Side-chain changes in a minibinder for an EF-hand domain-containing protein

The target is an EF-hand domain-containing protein from Obtectomera: MSDTTGKEQNASEPEGKMPEIDLGPVPPSPPPISLCKCILGSESQEEVIVSERKKLILSTVSRTENYLRERRIPELLRFLLTKLLAYRGKTPIAYAEQLINDCMLYRAGFGQAPVVYEDRHLEAVVKSFDPGQRGWLSAGQVRRAFKTLGLTLKDDLEERIPTDEVLKGLKVAQEEELYELLNAGITRKKHSKYTSSISSKDSK

The starting binder has 71 residues: NDDDDGDDERDRRIIRKIARILGKMVEILYERKDIVDDPSKSDDEAEREVQRKYREFLRNMFEAQRLFQQL

Structure prediction before any mutation:
Amino acid sequence: MSDTTGKEQNASEPEGKMPEIDLGPVPPSPPPISLCKCILGSESQEEVIVSERKKLILSTVSRTENYLRERRIPELLRFLLTKLLAYRGKTPIAYAEQLINDCMLYRAGFGQAPVVYEDRHLEAVVKSFDPGQRGWLSAGQVRRAFKTLGLTLKDDLEERIPTDEVLKGLKVAQEEELYELLNAGITRKKHSKYTSSISSKDSK
Amino acid sequence: NDDDDGDDERDRRIIRKIARILGKMVEILYERKDIVDDPSKSDDEAEREVQRKYREFLRNMFEAQRLFQQL
Repeated sequence: MSDTTGKEQNASEPEGKMPEIDLGPVPPSPPPISLCKCILGSESQEEVIVSERKKLILSTVSRTENYLRERRIPELLRFLLTKLLAYRGKTPIAYAEQLINDCMLYRAGFGQAPVVYEDRHLEAVVKSFDPGQRGWLSAGQVRRAFKTLGLTLKDDLEERIPTDEVLKGLKVAQEEELYELLNAGITRKKHSKYTSSISSKDSK
Repeated sequence: NDDDDGDDERDRRIIRKIARILGKMVEILYERKDIVDDPSKSDDEAEREVQRKYREFLRNMFEAQRLFQQL
């Protein structure tokens, strides 16, 4: 039993913890629309135009909720709000402008991904699973590291994974999650045709 | 090449609008926290106010989404 007694405790941010202030899960659930189901179940004999209007309204609300969920808008906004709430500087709106611009550049293939966890946070998480500094994690530890950060692990794991490889995997997973999120949430169609892989004519 | 300057300025304007919406959404989250933390409100009062803040938040979320689609 080689539990380190948590001597490497660093209570600060390294645990990948988000700012406490906020929180709460942003509730994506809207209030229940409720009563319309009751109406459907007890349909009276007389048809009423109001009932059809309510069906249209419910359908519109339902499509909106599905659209937001399919585009992962609540997740995109949660990412942006998390970064904004962690920002401690004096100009949060200017920071948000830069953050969105960096996201757009990253989605277009430029610059670095403005991910939630920076390298030192990822390193701290990996170190918390390797207190003896063995230089490797077991497959179970790697799964826990990914789960702690809310990241998806796609690869099969060997029994021992060097910590450098774990760290690389965490970075890649985070970047891929953000890329997928940005493409789902920002869906302006960009015709691949006009992407002109070449077209020196366009340059001239 | 040279025609892209207008698109860049348009995108900056849109990004600035989104940034302001995010700031407003942060304010709404803090206002909700104040409502939840206020011991002088009854549970019914707090619930109604939280629901109102949630609707404001959703309106801002829809506007932000509409703007993101223009980028």

The site is mostly helical, with a hydrophobic surface that includes target L77, L80, L81, L84, L85 and I100, bordered by Y67 and E97. The binder lays two helices against it. Every structure here, and every gain, loss or neutral effect, is a computational estimate rather than a measurement. Each mutant is compared with the parent sequence, meaning the best binder so far.

Would R32K tighten or loosen the grip on the target?

Prediction: Neither, likely. In the starting design, this helix 1 arginine has no lasting target contact, and lysine keeps the charge without finding one. The binder shifts, its D11 gaining a salt bridge with target K190 while its L22 leaves target I100. The parent sequence stays.

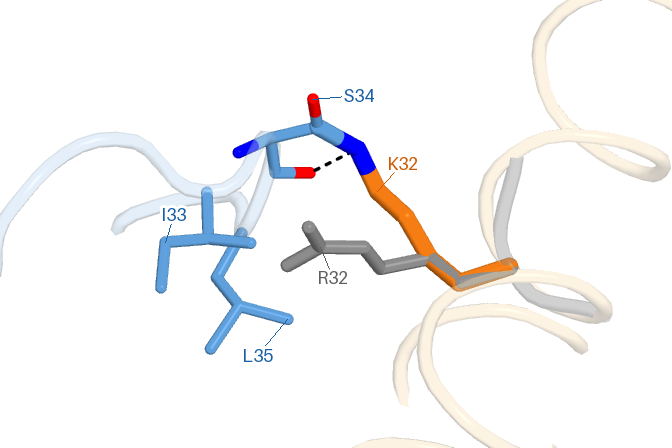
R32K near target I33, S34 and L35, with the old binder laid onto the new pose; the old side chain is gray, the new one orange and target residues blue. Each close-up shows one of several predicted models, with close polar atoms joined by dashes; a bond that most other predictions lack is treated as absent in the text.

Is R10E a gain, a loss or neutral for binding?

Prediction: Neutral. Binder R10, in helix 1, sits near another positive charge, target R188. Glutamate removes that pairing but finds no steady partner, which suggests the repulsion costs little. The change is not kept.

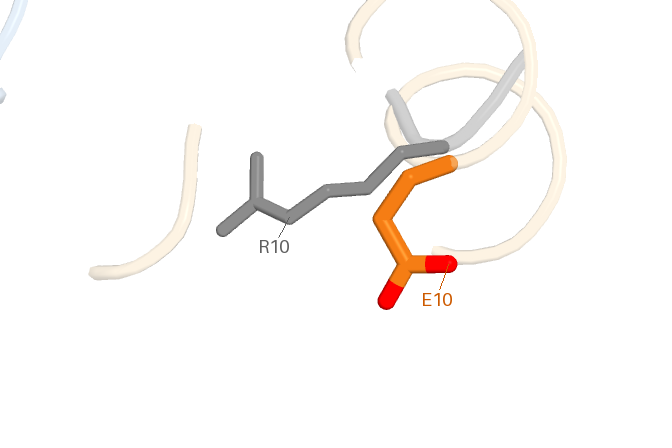
R10E, with the old binder laid onto the new pose and no target residue near enough to draw.

Would A19Q make the binder better?

Prediction: Probably not; it looks far worse. Binder A19, in helix 1, rests its methyl group against target A96 and E97. With glutamine, the binder cannot be placed reliably, perhaps because the helices approach too closely for a longer side chain.

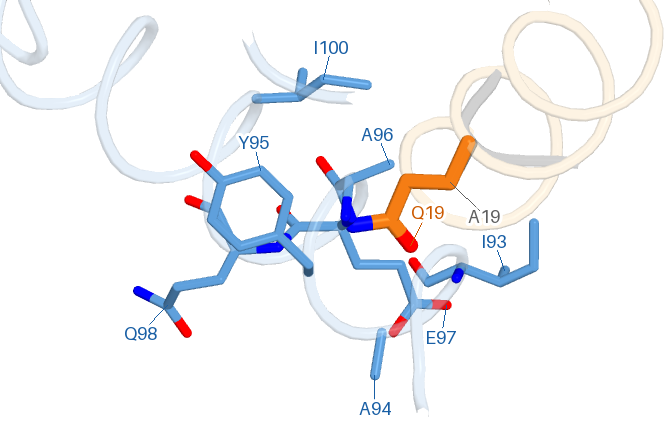
A19Q laid onto the earlier pose, near target I93, A96, E97 and I100.

Would Q51F strengthen or weaken the binder's hold?

Prediction: Weaken it. Neither glutamine nor phenylalanine at this helix 2 position keeps in touch with the target. The pose moves and binder F68 loses its packing with target I186, though the contacts do not show why.

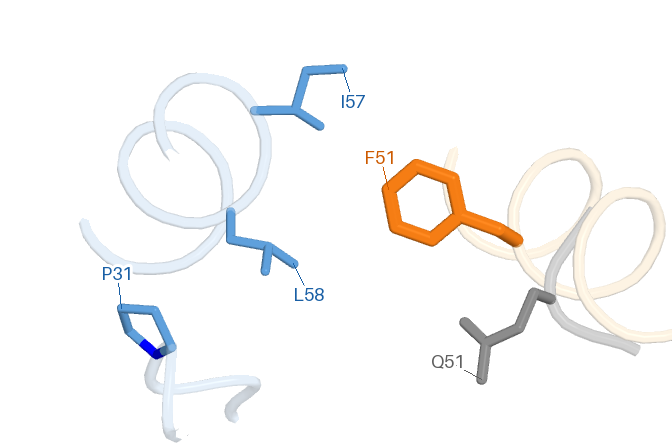
Q51F with target P31, I57 and L58.

Does A19L count as a gain, a loss or neutral?

Prediction: A large loss. Alanine's fit against target A96 and E97 gives way to an uncertain binding arrangement. Leucine is nonpolar and suits helices, so the problem it shares with glutamine is probably size.

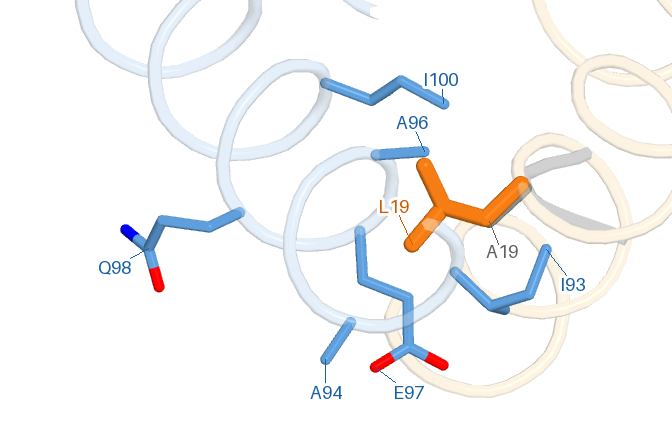
A19L laid onto the earlier pose, near target A96, E97 and I100.

Would F68K improve the binder?

Prediction: Probably not; it looks much worse. Binder F68, in helix 2, sets its ring against target L76, L80 and I186. No dependable complex emerges with lysine, which presumably gives up that packing and brings a charge into hydrophobic surroundings.

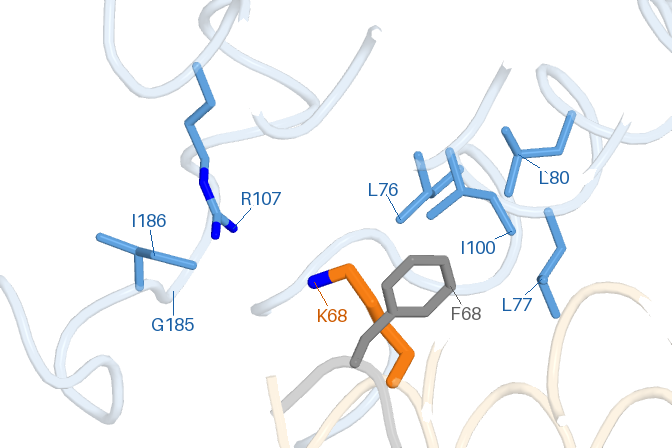
F68K among target L76, L80, I100 and I186.

Would Y54R tighten or loosen the grip?

Prediction: Tighten it greatly, and this mutant becomes the parent sequence. Binder Y54, in helix 2, only grazes target P27, and arginine has no steady partner. The pose shifts, however: binder Y30 now meets target P19, and binder R32 lies against target D22 and forms a salt bridge with it. The benefit may therefore be indirect, through a better fit to this target loop.

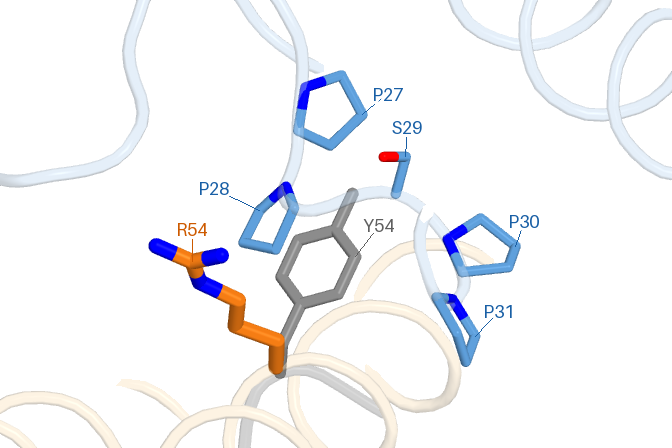
Y54R beside target P27, P28, S29, P30 and P31.

With Y54R in place, is R32K a gain, a loss or neutral?

Prediction: Neutral. Arginine's packing and salt bridge with target D22 dwindle to a glancing touch from the shorter lysine. That bridge alone is thus unlikely to explain the gain from Y54R. The parent sequence keeps R32.

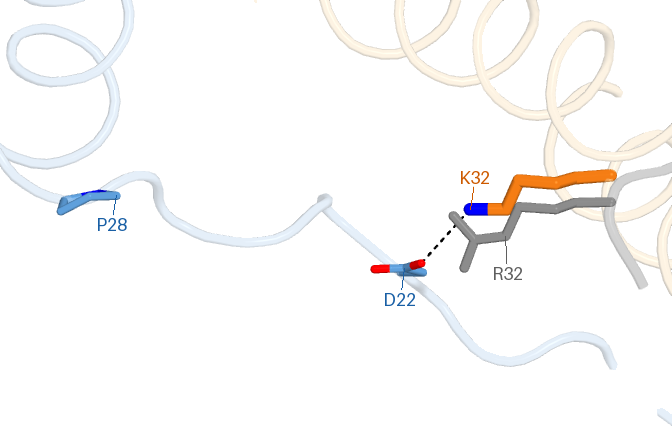
R32K with target D22 and P28.

Would R55A make the binder better?

Prediction: Probably not; it looks unchanged. Neither residue at this helix 2 position engages the target consistently, so the long side chain seems dispensable. Binder R54 gains a hydrogen bond to the backbone of target P25, without evident benefit, and the change is not kept.

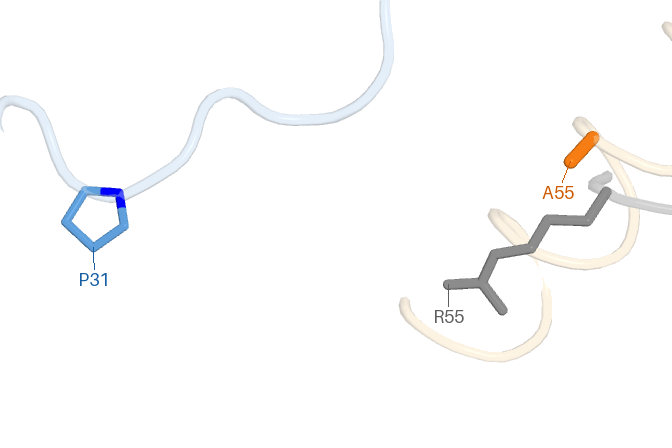
R55A near target P31.

Would R10H strengthen or weaken the hold?

Prediction: Neither, likely. Binder R10 now sits near the like-charged target K190, whereas histidine has no regular partner. As the pose adjusts, binder A64 and F68 gain packing with target L77, but binder R32 and F57 lose target D22 and L23, respectively. These effects may cancel, and R10 stays.

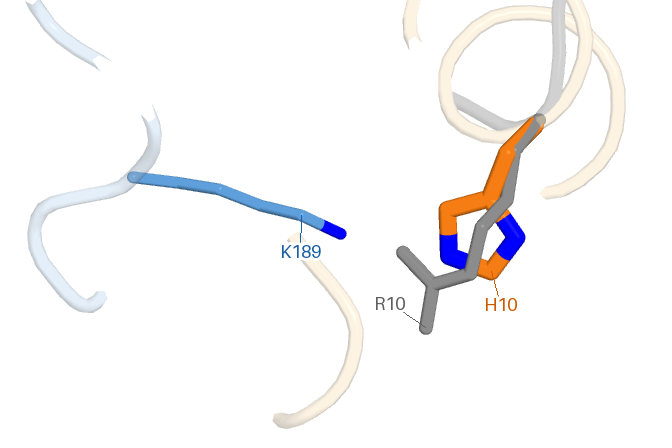
R10H near target K189, with the old binder laid onto the new pose.

Is A19R a gain, a loss or neutral for binding?

Prediction: A large loss. Arginine could in principle pair with target E97, yet it yields no trustworthy pose where alanine fits against target A96 and E97. Polar, nonpolar and charged replacements all fare badly, pointing to a lack of room.

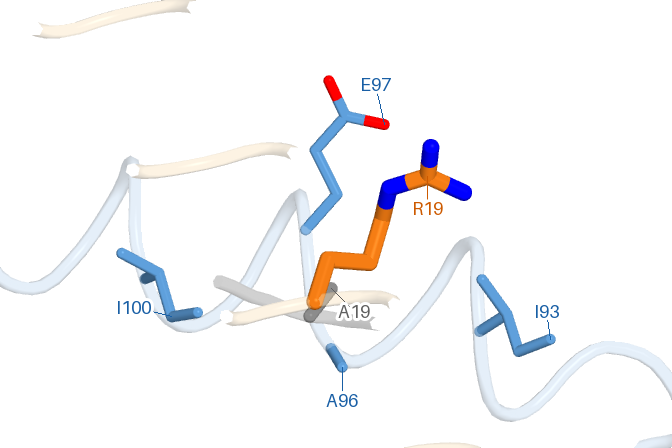
A19R with target I93, A96, E97 and I100.

Would L71E improve the binder?

Prediction: Probably not; it looks far worse. Binder L71, the last residue, lies just beyond helix 2 and leans on target M104. Glutamate leaves the binder's placement uncertain. Although target R107 is nearby, this spot seems to need hydrophobic contact more than a negative charge.

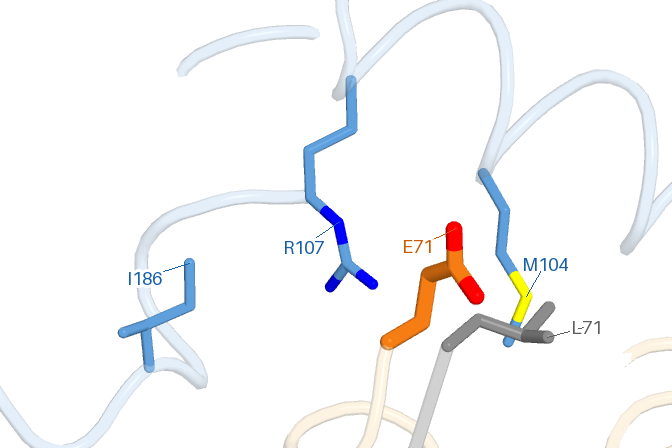
L71E with target M104, R107 and I186.

Would I15F tighten or loosen the grip?

Prediction: Loosen it greatly. Binder I15, in helix 1, nestles against target E97, I100 and N101. No convincing pose is found with phenylalanine. Both are hydrophobic, so the ring's bulk or shape is the likely obstacle.

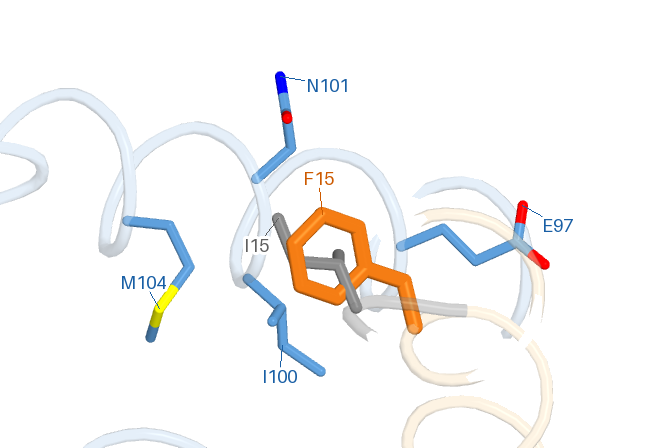
I15F with target E97, I100, N101 and M104.

Does Q69G count as a gain, a loss or neutral?

Prediction: A gain, and it joins Y54R in the parent sequence. Binder Q69, near the end of helix 2, only brushes target Y67, G185 and T187. Glycine instead makes backbone hydrogen bonds with target Y67 and R71, perhaps because removing the side chain allows a closer approach. In the shifted pose, binder L29 gains target L85, and binder A64 and Q65 replace M61 against target L77. Some packing with target D22 and L68 is lost.

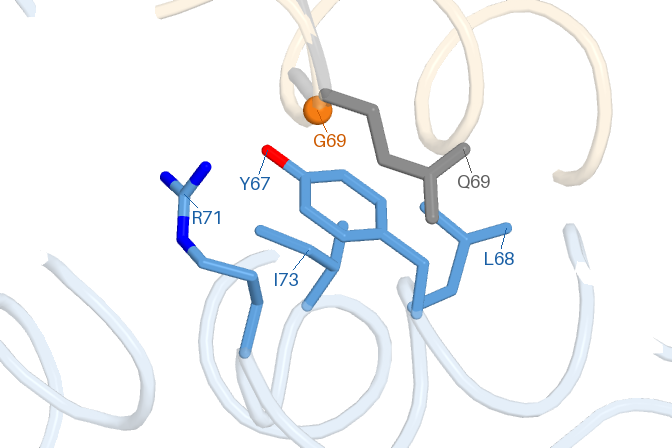
Q69G near target Y67, L68, R71 and I73, with the old binder laid onto the new pose.

Would Q65G make the binder better?

Prediction: Probably not; it looks unchanged. Binder Q65, in helix 2, lies against target I73 and L77, and glycine trades this for a backbone hydrogen bond with target Y67. Elsewhere, binder M25 and M61 gain packing while L29 and F68 lose some. The exchange appears even, so Q65 stays.

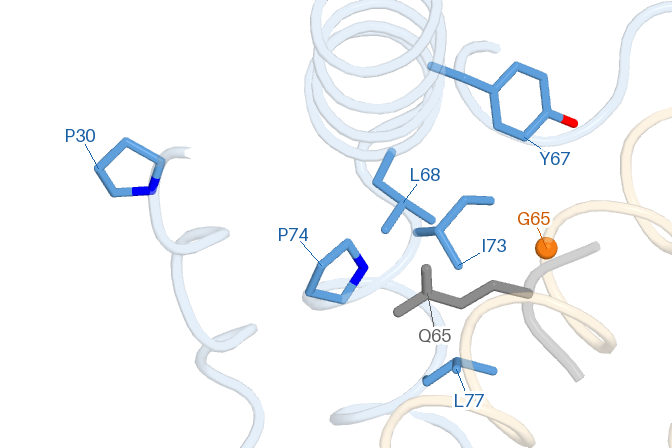
Q65G with target Y67, I73, P74 and L77.

Would R32W strengthen or weaken the hold?

Prediction: Weaken it greatly. Binder R32 now only skims target I21 and D22, and tryptophan finds no stable contact. The binder moves, its F68 losing target M104 and its G69 losing the hydrogen bond with target R71. Since lysine is tolerated in earlier parent sequences, added bulk or lost charge may be unsettling the pose.

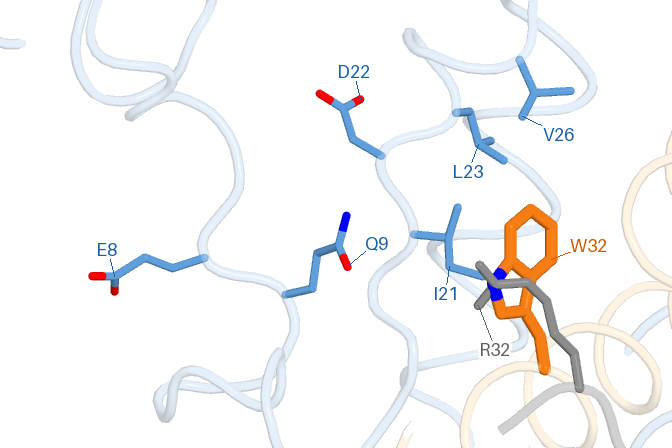
R32W near target I21, D22, L23 and V26.

The best design carries Y54R and Q69G and is predicted to bind far better than the start: NDDDDGDDERDRRIIRKIARILGKMVEILYERKDIVDDPSKSDDEAEREVQRKRREFLRNMFEAQRLFGQL

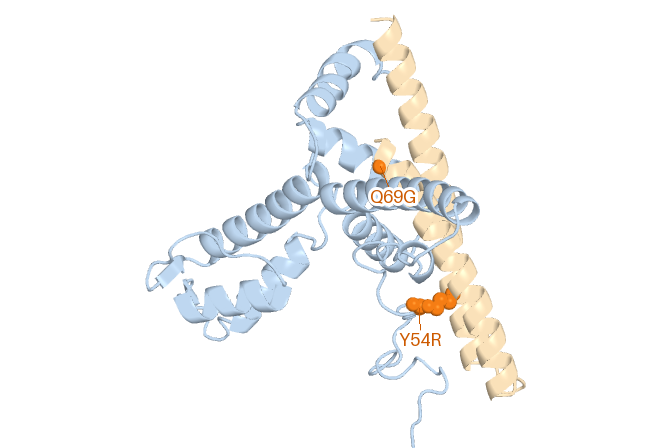
The final complex, with the target pale blue, the binder pale orange and the changes Y54R and Q69G as orange spheres.

What does this target want from a binder? The predictions favor a closely fitted hydrophobic face. On binder helix 1, that means a small alanine at 19 against target A96 and E97, and a branched isoleucine at 15 against target I100. Toward the binder's end, they favor aromatic F68 against target L76 and L80, and nonpolar L71 on target M104. Binder L22, M25 and V26 cover target leucines, and binder R16 pairs with target E97, though no mutant tests these positions.

Around that face, the predictions favor glycine at binder position 69, where the backbone reaches target Y67 and R71, and arginine over tyrosine at 54, apparently for its effect on the pose. Binder positions 10 and 55 tolerate the changes tried. The predictions argue against larger side chains at 19, the aromatic replacements tried at 15, 32 and 51, and charges in place of binder F68 or L71.